An arginine on a loop of the target, a helix-turn-helix domain protein from Pseudovibrio, lay at the heart of the site that this nanobody was modelled against. All structures and effects on binding described here were computed, not measured, and may be mistaken.

Target sequence: MEDNVPTPELEPEQTQPRAILDGWMTRAELAKELGVCVDTLGRWQTMRIGPPCVRTGRRVFYRRASVIEWLKQKEIRENRISNL

Starting nanobody: EVQLLESGGGLVQPGGSLRLSCAASGRTFSDYDMAWFRQAPGKERELVSEIETDGDITYADSVKGRFTISRDNSKNTLYLQMNSLKPEDTAVYYCNAAKWSAYKNYYYWGQGTLVTVSS

Numbering runs sequentially along each chain, not by an antibody scheme, and residues are the nanobody's unless marked as the target's. The arginine, target R48, formed a salt bridge with E50 and a hydrogen bond with N96, and was surrounded by F37, W100, Y107 and W109. Each mutant was built from and compared with the reference, the best design up to that point.

The first mutant combined A98->L, Y103->L and N105->R in CDR3, and predicted binding was greatly reduced. In the reference, A98 grazed target R48, Y103 lay against target R63, and N105 hydrogen-bonded to the backbone of target P51 and C53. Arginine may have been too long for those bonds, but the mutant could not be placed reliably, and no substitution could be singled out.

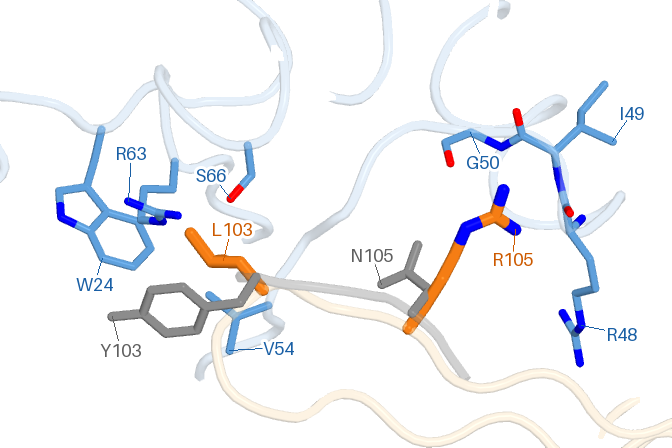
N105->R and Y103->L overlaid on the reference pose near target R48 and R63, with old side chains gray, new ones orange and target residues blue. Only one of the repeated predictions is pictured each time, with dashes for its possible hydrogen bonds; the text goes by what most predictions agree on, which may be fewer bonds.

With A98->G, A102->P and Y103->R, predicted binding fell sharply. G98 lost touch with the target, while P102 kept alanine's contact with target W24 and backbone hydrogen bond to target S66, and also reached target V54. R103 put a positive charge beside target R63, making repulsion a plausible contributor.

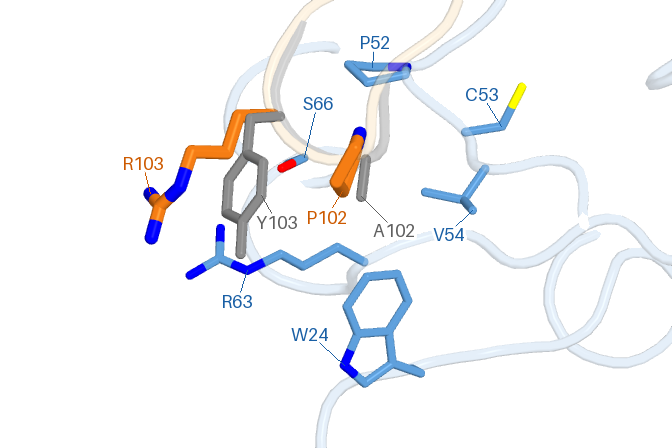
A102->P and Y103->R beside target W24, V54, R63 and S66.

N96->Q, W100->F and A102->F, all in CDR3, greatly reduced predicted binding. N96 had bonded to target R48, W100 had spanned target Q45, R48 and C53, and A102 had sat against target W24. No dependable complex emerged, so crowding by the larger residues at 96 and 102 was only a possibility.

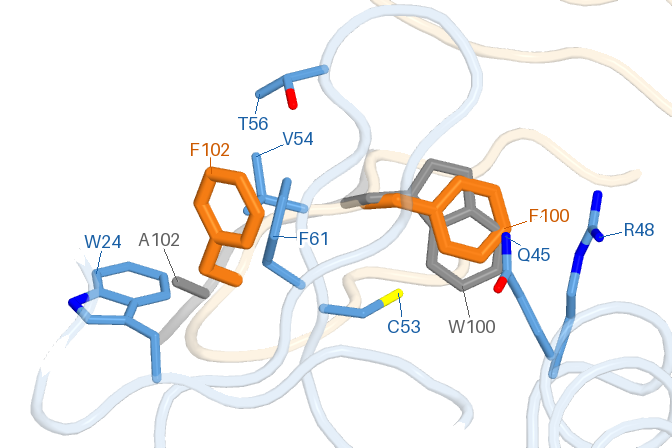
A102->F and W100->F overlaid on the reference pose near target W24, Q45 and R48.

Next came D33->L and A35->S in CDR1 with N105->E, and predicted binding dropped steeply. D33 and A35 had only brushed target R48. Glutamate cannot donate hydrogen bonds to backbone carbonyls as asparagine can, which may have mattered, although the mutant's position was too uncertain to check.

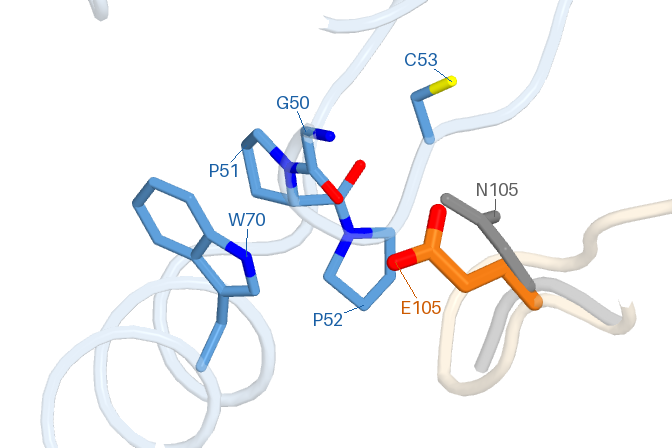
N105->E overlaid on the reference pose beside target P51, P52 and C53.

On its own, Y107->D in CDR3 reduced predicted binding. Tyrosine had rested against target R48, whereas aspartate scarcely reached it. An opposite charge can look like the natural partner for arginine, but here a broad ring apparently served better.

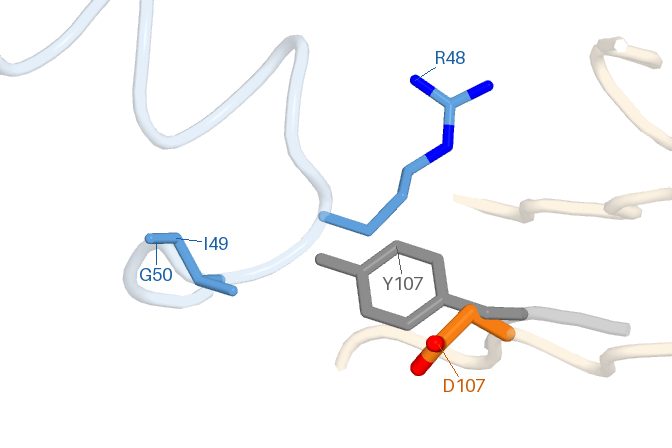
Y107->D beside target R48, I49 and G50.

For S101->L, N105->F and Y107->W, predicted binding was much reduced. S101 had paired backbone to backbone with target C53, N105 had bonded to the same loop, and Y107 had flanked target R48. The bulkier side chains may have prevented that close approach, but there was no trustworthy structure to show it.

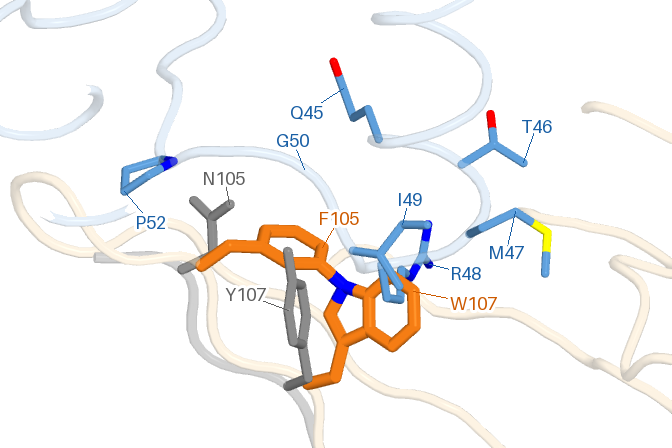
N105->F and Y107->W overlaid on the reference pose near target R48, G50 and P52.

K99->R in CDR3 left predicted binding essentially unchanged. Neither side chain made lasting contact with the target, and the charge was preserved. The starting design remained the reference.

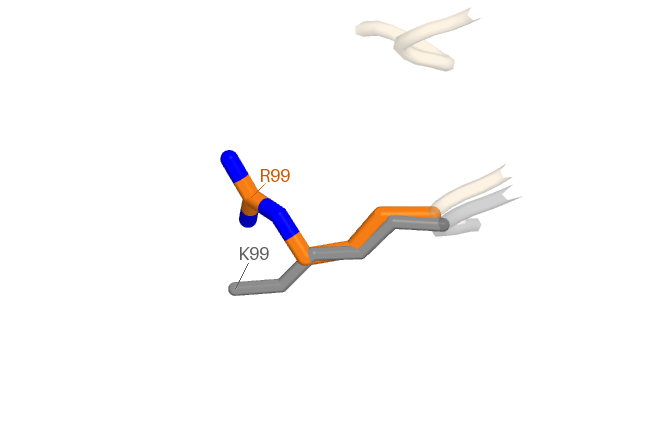
K99->R, with no target residue near enough to be drawn.

When D54->F in CDR2 was combined with K99->R and W100->Y, predicted binding improved. Y100 kept tryptophan's contacts with target Q45 and C53, and added hydrogen bonds to target R48 and the backbone of target Q45. F54 only skimmed target G57, R99 had no stable partner, and N105 lost its contact with target P52. Tyrosine, a ring with a hydroxyl that can both donate and accept hydrogen bonds, was the likeliest cause, though it was not tested alone. All three substitutions passed into the new reference.

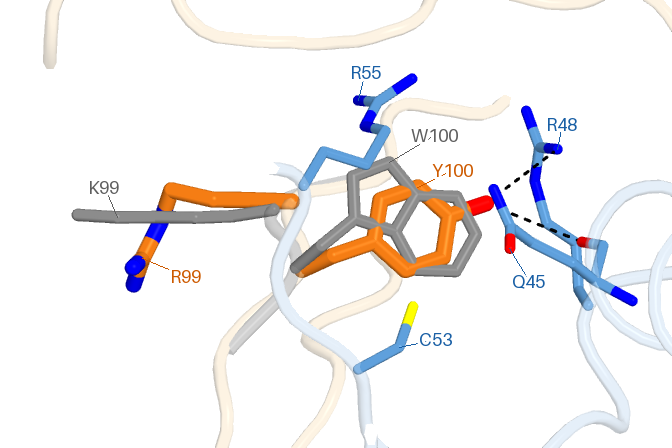
W100->Y and K99->R with target Q45, R48, C53 and R55.

K104->G in CDR3 brought a large reduction in predicted binding. Lysine had made only glancing contact with target P52, too little to explain the result, and the mutant had no well-defined placement. Glycine may have made the loop too flexible.

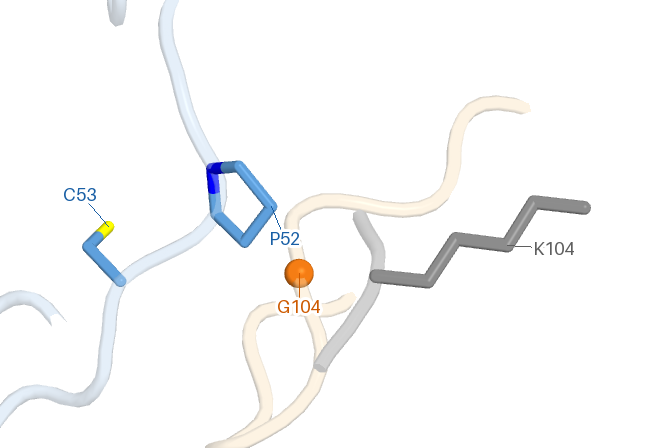
K104->G overlaid on the reference pose near target P52 and C53.

The mutant carrying A98->W, Y103->E and N105->I had far lower predicted binding. A98 by now sat against target R48, perhaps leaving no room for tryptophan. The other substitutions removed the ring beside target R63 and the amide bonded to the backbone of target P51. Whether E103 could pair with target R63 remained unknown without a reliable complex.

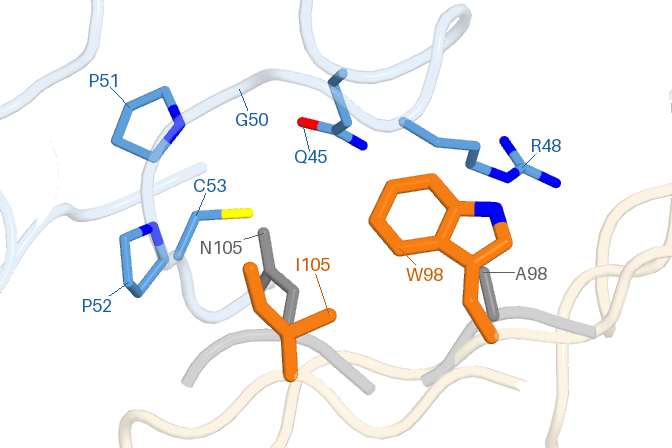
N105->I and A98->W overlaid on the reference pose near target R48, P51 and C53.

N96->G alone reduced predicted binding severely. Asparagine had both touched and hydrogen-bonded to target R48, and with glycine the nanobody found no convincing position. This suggested that the amide helped hold the arginine, although added flexibility at the base of CDR3 could also have contributed.

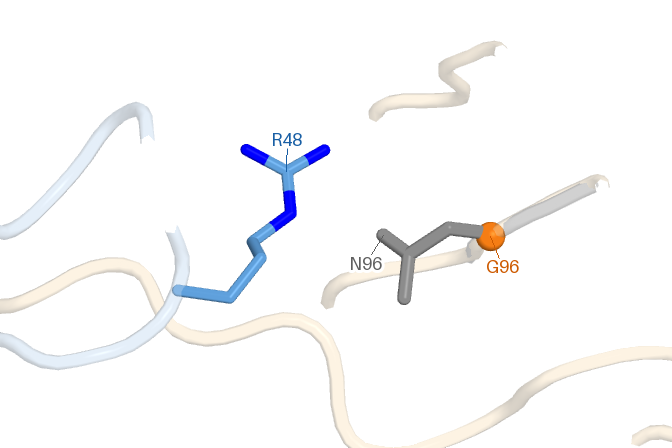
N96->G overlaid on the reference pose beside target R48.

After E52->D in CDR2, together with N105->R and Y107->N, predicted binding was greatly reduced. These substitutions shortened the acid that formed a salt bridge with target R55, replaced the amide bonded to target P51, and removed a ring from target R48. The new contacts could not be established, and any of the three could have been responsible.

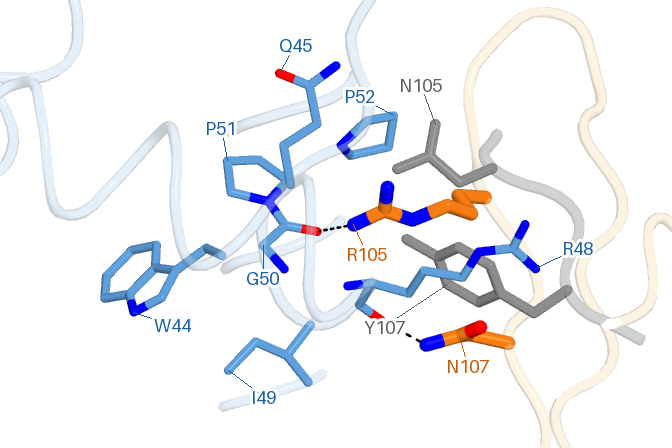
N105->R and Y107->N near target R48, G50 and P51.

F54->N made no appreciable difference to predicted binding. The faint contact with target G57 disappeared, implying that the phenyl ring contributed little. The reference kept F54.

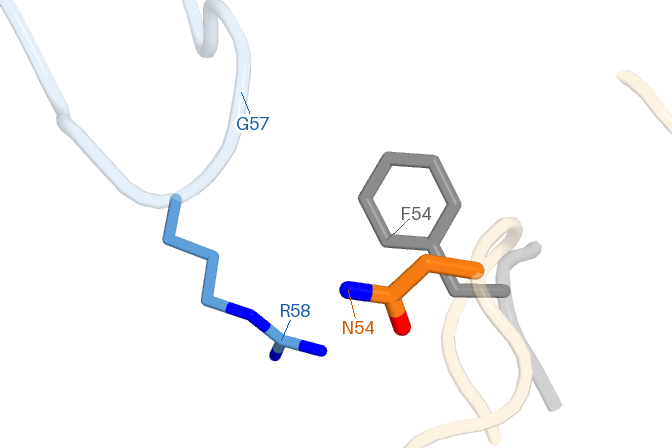
F54->N near target G57 and R58.

Together, A35->P, F54->M and Y100->H reduced predicted binding by a wide margin. H100 still lay against target Q45 and C53 but lacked tyrosine's hydrogen bonds. P35 pressed against target R48, and M54 made no stable contact. Added contacts, of A102 with target V54 and of N105 with target P52, evidently did not compensate.

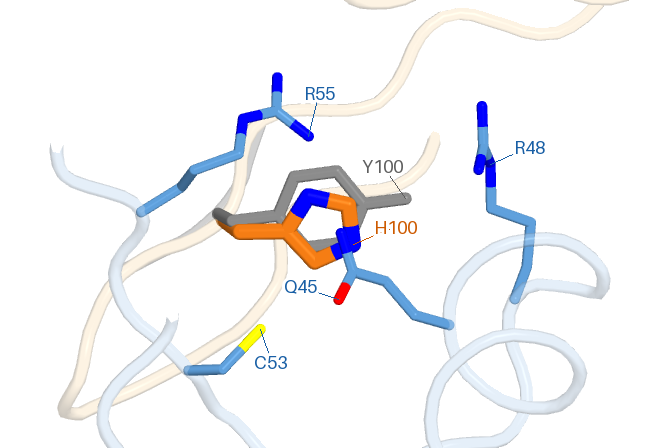
Y100->H among target Q45, R48, C53 and R55.

Made by itself, A35->P also greatly reduced predicted binding. Proline touched target R48 more fully than alanine had, but N96 no longer nestled against that arginine. Proline lacks a backbone NH and may have distorted its own strand. Since it sufficed for a large loss, the preceding mutant said little about histidine at 100.

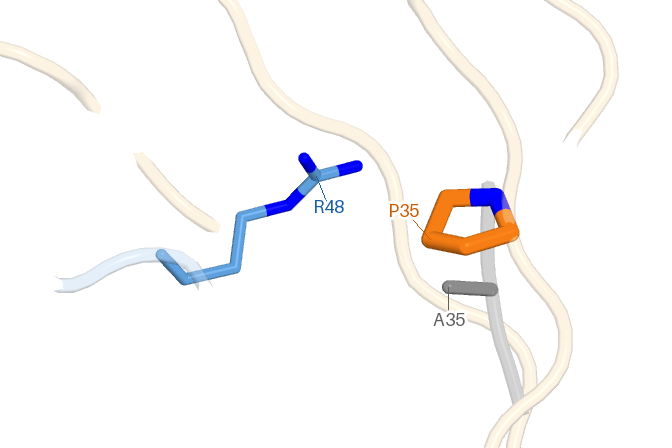
A35->P beside target R48.

With E50->D in CDR2, predicted binding improved. Aspartate kept the salt bridge to target R48 and gained contact with target T46, although framework W109 lost its contact with the arginine. The shorter acid probably fitted this space better while supplying the same charge. This mutant became the reference.

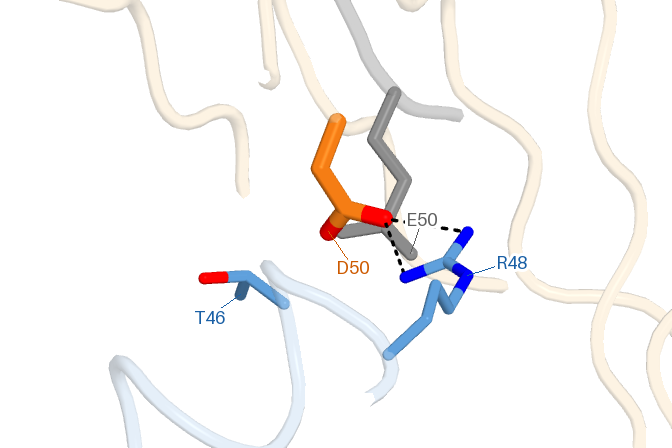
E50->D beside target T46 and R48.

That design was the best overall, carrying E50->D, D54->F, K99->R and W100->Y. Its predicted binding was greatly improved over the start, and its interface was modelled with moderate confidence.

Final nanobody: EVQLLESGGGLVQPGGSLRLSCAASGRTFSDYDMAWFRQAPGKERELVSDIETFGDITYADSVKGRFTISRDNSKNTLYLQMNSLKPEDTAVYYCNAARYSAYKNYYYWGQGTLVTVSS

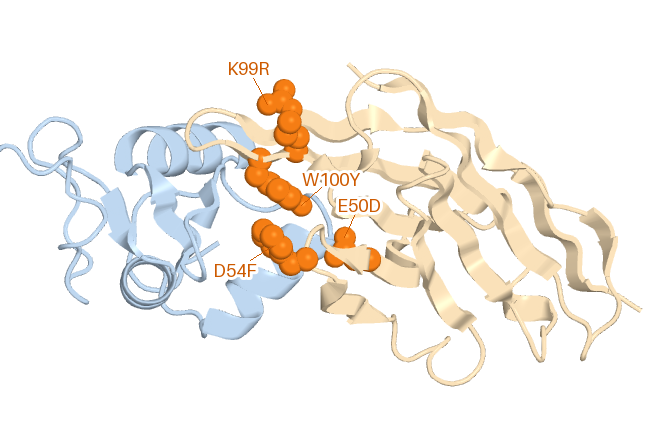
The whole final complex, with the target pale blue, the nanobody pale orange and side chains that differ from the start as orange spheres.

Above all, the predictions favored enclosing target R48 with a short acid at 50, asparagine at 96, alanine at 98 and tyrosines at 100 and 107, with framework F37 and L47 covering target M47 and T46. Around that core, D33 and E52 formed salt bridges with target R55 in the final model, S101 and N105 bonded to the backbone of the target loop from G50 to C53, and A102 and Y103 lay against target W24 and R63. Support was most direct for positions 50, 96 and 107, which were changed singly, while 54 and 99 tolerated the single substitutions tried.

The predictions disfavored proline at 35, glycine at 96 or 104, and aspartate in place of the ring at 107. Less certainly, because these came only in combinations, they also argued against bulk at 98, positive charge facing target R63, and any replacement tried for N105.